# Mutations in an antibody Fv designed against an AsnC-family regulator

The target is an AsnC-family transcriptional regulator from Loktanella.

Target sequence: MTTCVFVQIRCTPGTTYDVADAIALREIHSELYSTSGDFDLLMKAYVPTDRDVGHFINESVAGIKGIERTLTTLTFKAF

Starting Fv, with each chain numbered sequentially: VH: QVQLVESGGGVVQPGGSLRLSCAASGFTFSSHSMHWVRQVPGKGLEWVAIISRDGRVKYYADSVQGRFTISRDNSKKTLFLRMNSLRAEDTAVYYCAKNQSGYTAVQYWGQGTLVTVSS VL: DIQMTQSPSTLSASVGDRVTITCRASQGIIDSLAWYQQKPGKAPKLLIYKADNLESGVPSRFSGSGSGTEFTLTITSLQPEDFATYYCQQYFGGWTFGQGTKVEIK

A model of the two together, with the target as the first chain:
Amino acid sequence: MTTCVFVQIRCTPGTTYDVADAIALREIHSELYSTSGDFDLLMKAYVPTDRDVGHFINESVAGIKGIERTLTTLTFKAF
Amino acid sequence: QVQLVESGGGVVQPGGSLRLSCAASGFTFSSHSMHWVRQVPGKGLEWVAIISRDGRVKYYADSVQGRFTISRDNSKKTLFLRMNSLRAEDTAVYYCAKNQSGYTAVQYWGQGTLVTVSS
Amino acid sequence: DIQMTQSPSTLSASVGDRVTITCRASQGIIDSLAWYQQKPGKAPKLLIYKADNLESGVPSRFSGSGSGTEFTLTITSLQPEDFATYYCQQYFGGWTFGQGTKVEIK
């Protein structure tokens, strides 16, 4: 079983596409978008329900240069 | 069971070109990043290239950048490596490799195909 | 580039011995480290991923440990089929292999 989460990713200026490429190669996301506002990328991902969400996301992006911060939003129900 | 079968290796002169193919089966090919890794006979392993599952993102080792092109055809479950401007130091066994799900560690390897670059 | 250095380059051992192979990264890689076994004329085979996770179908005599820059592969009771070359590989930033450690029969 998995939990759907949305992760907003703030990138060091000039690195957004490199960060997006790294995520794509790691097969982390189900969907990934560039966005306007305080964050640069929005990622939809599925986390195994027996795993800590924060730890899982941090491990998944470990070593990707250019990530300044992430903000993970849990979901409870899809309509 | 996962199978990766490389083909297209052979003997080619310096400056020549060659295209390697890798037929994949036993897994959902379009869901995984794929690698090429090479090994000079009797020597260690050297990563060559990676391609994302949809084929849009490609990275190369510095030693092959600008000369090699990785590509894939998801409908035919086939990975490719086009090698141009070949040099003697490109002589190696070339392995097709499947990425580990959710991580970039290489999980499964083909048996390799030999490329020999000599005059 | 993150360089991976293995030691020793060659190791002589007897069946039943405990052997330890080490791998050092030139910078911290957390636990993004894999170990591979390669027998002559064969493709490499994944043994350990994420420093200490045993790949399915790999005998429990193989184990991995370490984090950051220092990693070890341990074989607790060497078997005849374990004579091979072992490679570490980092996947934290890029994909870099160690130079290999050949385990030979004494």

All structures and changes in binding described here are computed predictions, not measurements.

## 1. Heavy S52D

Heavy S52D makes predicted binding much weaker, and the starting design remains the parent. The CDR-H2 serine rests against target L25, whereas the aspartate variant has no reliable placement on the target. A charge is plausibly costly beside this hydrophobic helix residue, and the added size may also matter.

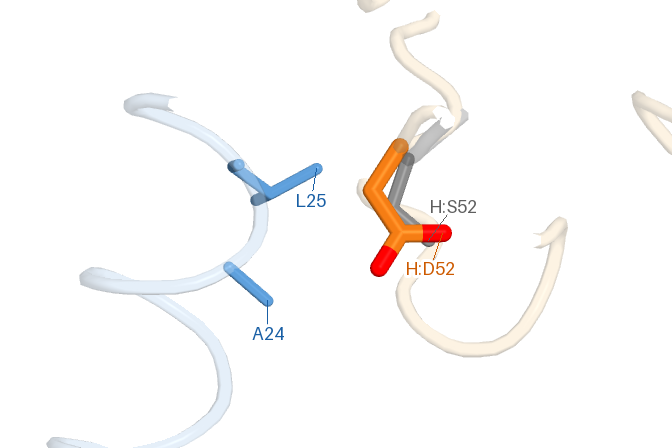
Heavy S52D overlaid on the parent's pose near target A24 and L25, with the old side chain gray, the new one orange and target residues blue. Here and below, any dashes link polar atoms that lie close in one sampled model; a bond that most other predictions lack is treated as absent in the text.

## 2. Heavy S33Y

With heavy S33Y, predicted binding is far weaker, so the mutation is dropped. The CDR-H1 serine only grazes target L25, and with tyrosine the complex cannot be modelled with confidence. The site probably lacks room for an aromatic ring.

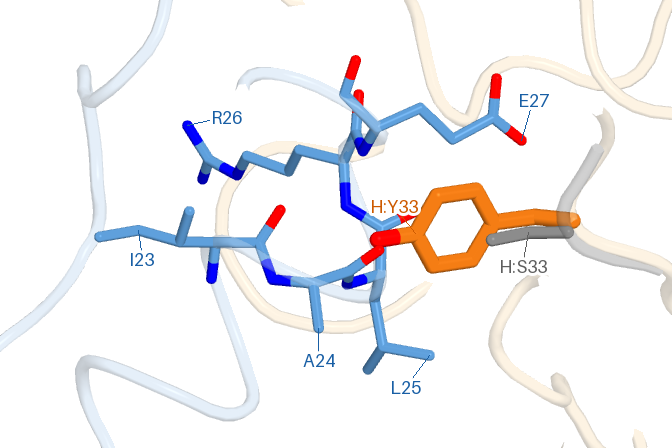
Heavy S33Y overlaid on the parent's pose, with target I23, A24, L25, R26 and E27.

## 3. Heavy S52I

Heavy S52I greatly weakens predicted binding and is discarded. The serine's contact with target L25 again gives way to an uncertain binding mode. Since both a charged and a hydrophobic replacement fare badly, the position seems to need serine's small size or its hydroxyl.

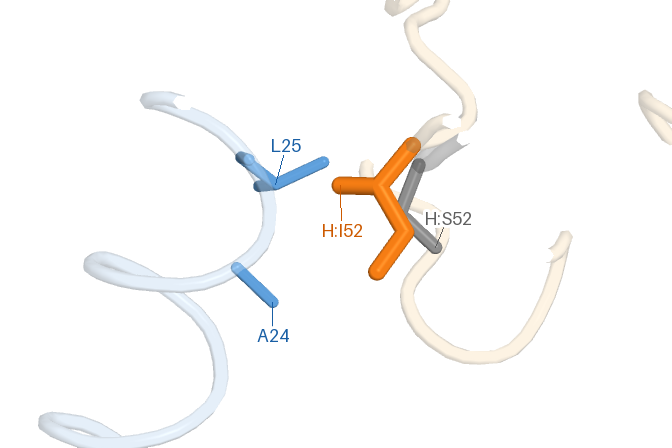
Heavy S52I overlaid on the parent's pose, with target A24 and L25.

## 4. Heavy Q107E

Heavy Q107E gives stronger predicted binding, and this variant becomes the parent. Neither glutamine nor glutamate at this CDR-H3 position keeps in contact with the target, but the Fv shifts. Heavy H32 now packs against and hydrogen-bonds to target E27, and heavy N99 gains a hydrogen bond to the backbone of target L25. The benefit therefore appears to be indirect, arising from how the Fv is seated.

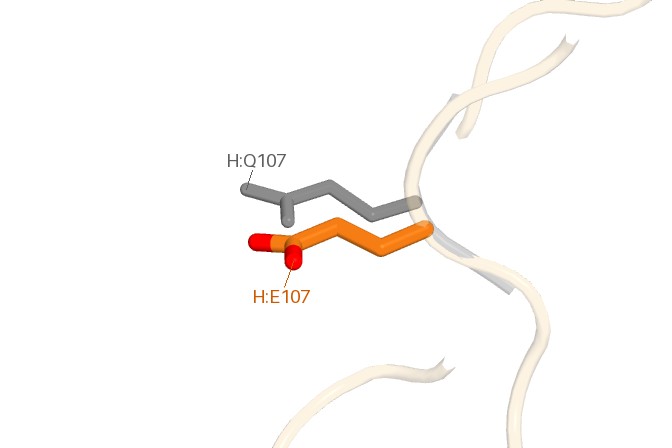
Heavy Q107E, with no target residue near enough to show.

## 5. Light F92V

For light F92V, predicted binding is weaker, and phenylalanine is retained. Both side chains at this CDR-L3 position lie against target G63, but the variant loses the hydrogen bond from heavy S101 to target E27. The larger ring may help hold the Fv in an orientation that supports this bond.

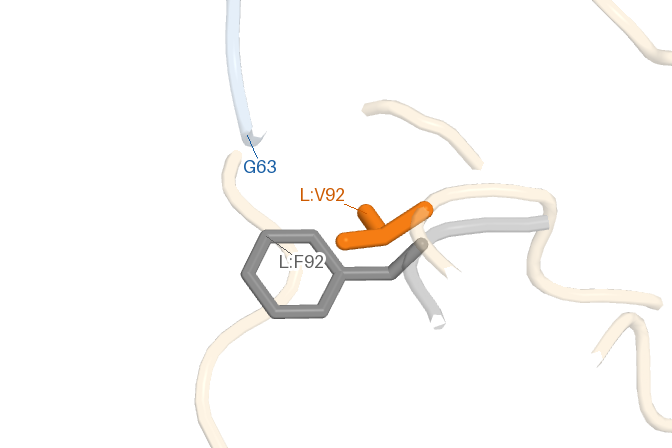
Light F92V beside target G63.

## 6. Heavy Q100L

Heavy Q100L strengthens predicted binding and joins heavy Q107E in the parent. This CDR-H3 residue makes no persistent contact with the target before or after the mutation, so the contacts do not explain the gain.

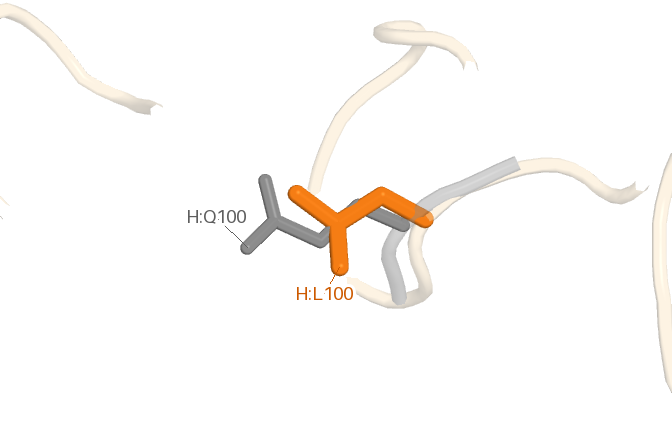
Heavy Q100L, with no target residue within drawing range.

## 7. Heavy G102L

After heavy G102L, predicted binding is stronger, and the mutation is carried forward. Glycine at this CDR-H3 position offers only a main-chain hydrogen bond to the backbone of target R26. Leucine preserves that bond and also packs against target I28, in a loop, and target F56, in a helix. Covering these hydrophobic side chains is the likely source of the improvement.

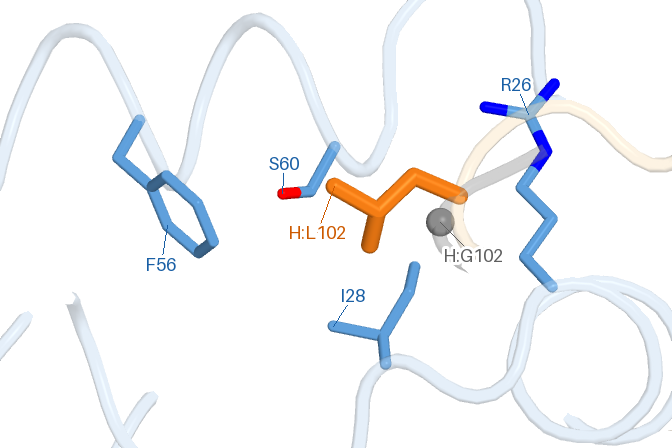
Heavy G102L with target R26, I28, F56 and S60.

## 8. Light K50R

Light K50R leaves predicted binding essentially unchanged, and the parent keeps its lysine. Either residue forms a salt bridge from CDR-L2 to target E59, which suggests that the two positive groups serve about equally well.

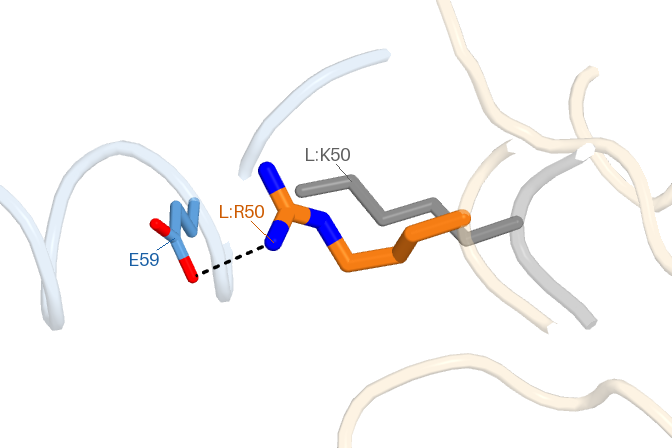
Light K50R beside target E59.

## 9. Heavy N99E

Heavy N99E results in far weaker predicted binding and is not kept. The CDR-H3 asparagine hydrogen-bonds to target E27 and to the backbone of target L25, while the glutamate variant yields no dependable complex. Glutamate is longer, lacks the amide's hydrogen-bond donor and would bring a negative charge close to target E27, any of which could contribute.

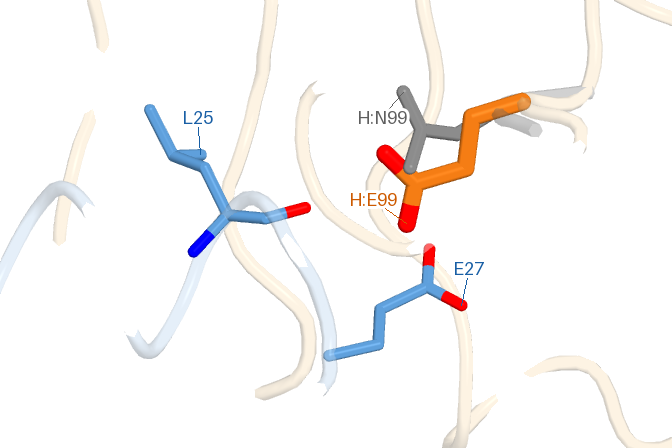
Heavy N99E overlaid on the parent's pose, with target L25 and E27.

## 10. Heavy I50D

With heavy I50D, predicted binding weakens sharply, and the parent stands. The CDR-H2 isoleucine packs against target L25, but with aspartate the position of the Fv becomes uncertain. The mutation presumably takes a nonpolar partner away from the leucine and puts a charge where burial is costly.

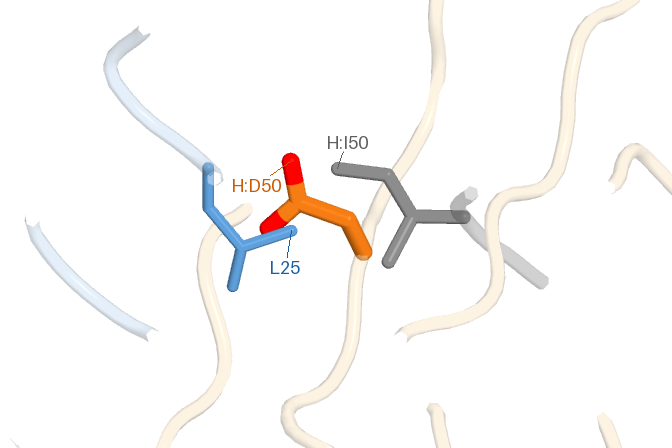
Heavy I50D beside target L25.

## 11. Light I30Y

Light I30Y makes no appreciable difference to predicted binding and is not adopted. The CDR-L1 isoleucine merely brushes target G63, and tyrosine finds no lasting contact. This position appears to contribute little with either residue.

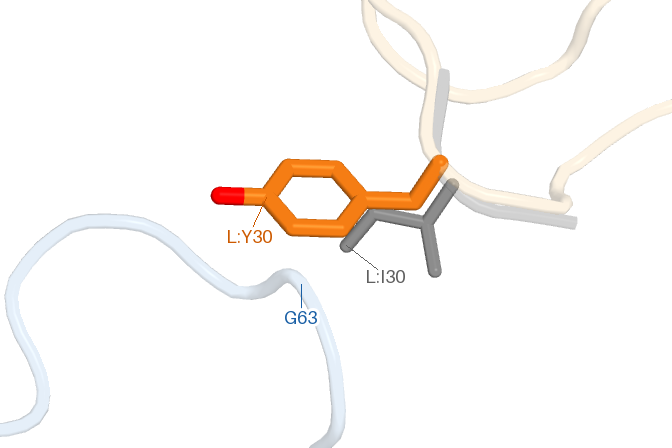
Light I30Y with target G63.

## 12. Heavy V57F

Heavy V57F leads to much weaker predicted binding, so valine stays. In the parent, this CDR-H2 residue fits against target D21 and L25, about a helical turn apart. No well-defined complex emerges with phenylalanine. As both residues are hydrophobic, the ring's bulk or shape is the likely problem.

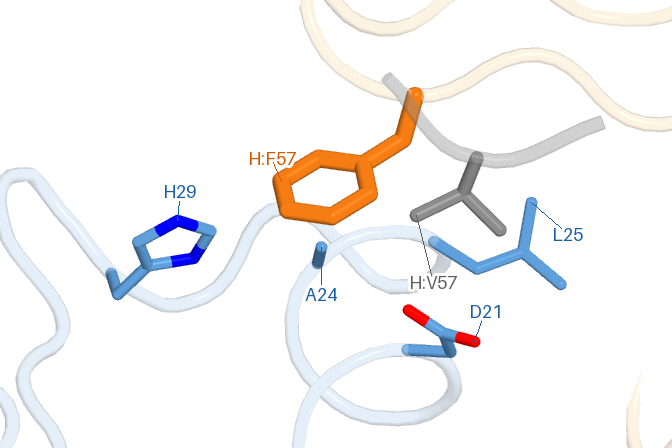
Heavy V57F with target D21, A24, L25 and H29.

## 13. Heavy L102R

For heavy L102R, predicted binding is far weaker, and leucine is retained. Leucine packs against target I28 and F56 and shares a backbone hydrogen bond with target R26. Arginine holds none of these contacts, and the Fv sits differently on the target. Together with the glycine comparison, this suggests that the patch rewards a nonpolar side chain, and that size alone is not enough.

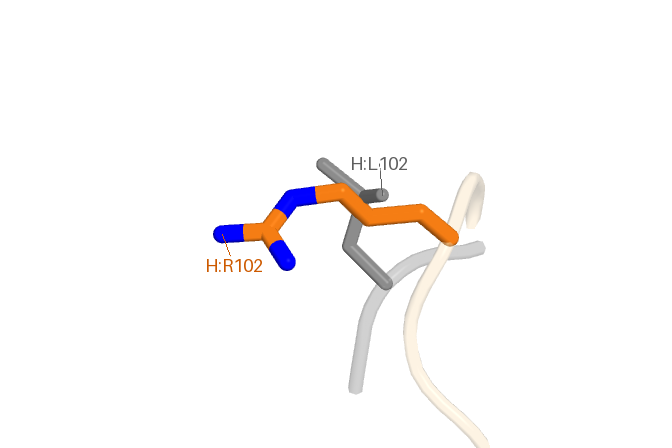
Heavy L102R, with the parent overlaid on the variant's pose and no target residue near enough to show.

## 14. Heavy S101G

Heavy S101G weakens predicted binding by a wide margin and is set aside. The CDR-H3 serine hydrogen-bonds to target E27, whereas glycine makes only glancing contact with target R26 and E27. Hydrogen bonds from heavy R53 to target H29 and from heavy N99 to the backbone of target L25 also disappear. Removing the hydroxyl and making the loop more flexible may loosen the wider polar network.

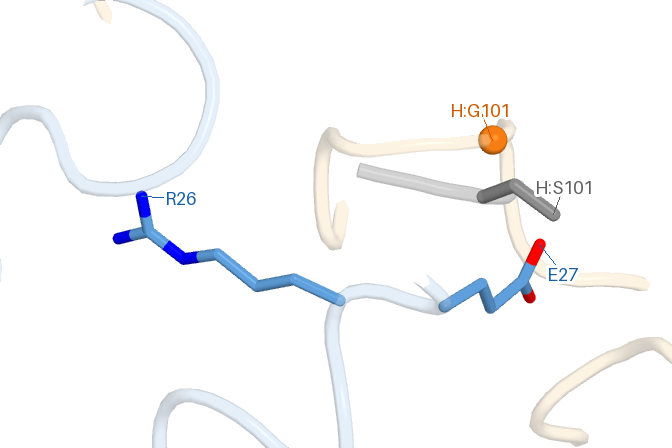
Heavy S101G with target R26 and E27.

## 15. Heavy N99F

Heavy N99F gives much weaker predicted binding, leaving the parent in place. The asparagine's hydrogen bonds are replaced by marginal contact with target L25 and E27, and heavy T104 no longer packs against target L25. Phenylalanine and glutamate are both larger than asparagine and both lack its donor group, so a compact hydrogen-bond donor seems to be needed here.

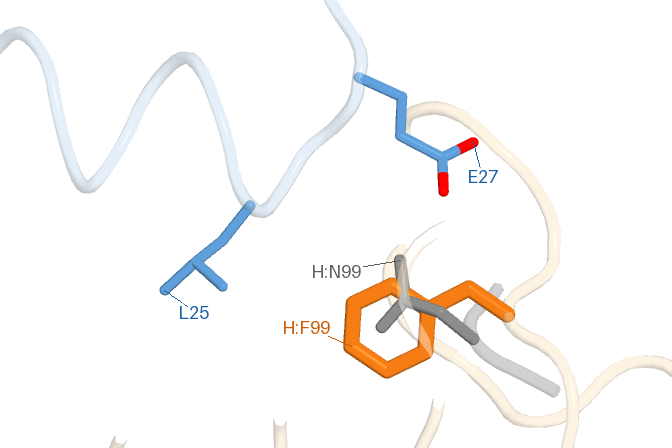
Heavy N99F with target L25 and E27.

## The resulting design and the target's preferences

The best design is the one from trial 7, which carries heavy Q100L, G102L and Q107E. Its predicted binding is far stronger than that of the starting Fv, and its interface is modelled with confidence.

Final sequences: VH: QVQLVESGGGVVQPGGSLRLSCAASGFTFSSHSMHWVRQVPGKGLEWVAIISRDGRVKYYADSVQGRFTISRDNSKKTLFLRMNSLRAEDTAVYYCAKNLSLYTAVEYWGQGTLVTVSS VL: DIQMTQSPSTLSASVGDRVTITCRASQGIIDSLAWYQQKPGKAPKLLIYKADNLESGVPSRFSGSGSGTEFTLTITSLQPEDFATYYCQQYFGGWTFGQGTKVEIK

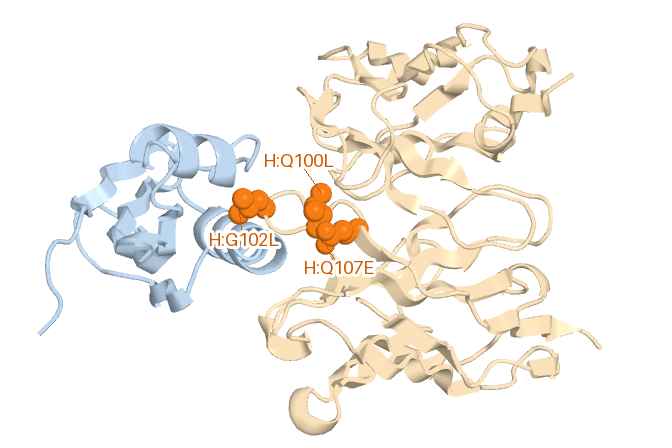
The final complex, with the target pale blue, the Fv pale orange and the side chains of heavy Q100L, G102L and Q107E as orange spheres.

The predictions favor a close, largely nonpolar fit around target L25, supplied by heavy I50, V57, Y59 and T104, with small serines at heavy positions 33 and 52. Target E27 is best met by hydrogen-bonding side chains, namely heavy H32, N99 and S101. Heavy N99 also reaches the backbone of target L25, and heavy R53 extends the network to target H29. At heavy position 102, a hydrophobic side chain such as leucine is favored for covering target I28 and F56.

Elsewhere in the modelled interface, positive side chains pair with target acids: heavy R56 with D21, and lysine or arginine at light position 50 with E59. Phenylalanine is preferred to valine at light position 92, against target G63. Heavy L100 and E107 are also favored, although neither makes a lasting contact with the target.

The predictions argue against acidic residues or added bulk around target L25, against removing the hydrogen-bond donors facing target E27, and against arginine opposite target I28 and F56. They favor preserving the fit around target L25 and E27 while seeking gains at CDR-H3 positions whose side chains are not yet engaged.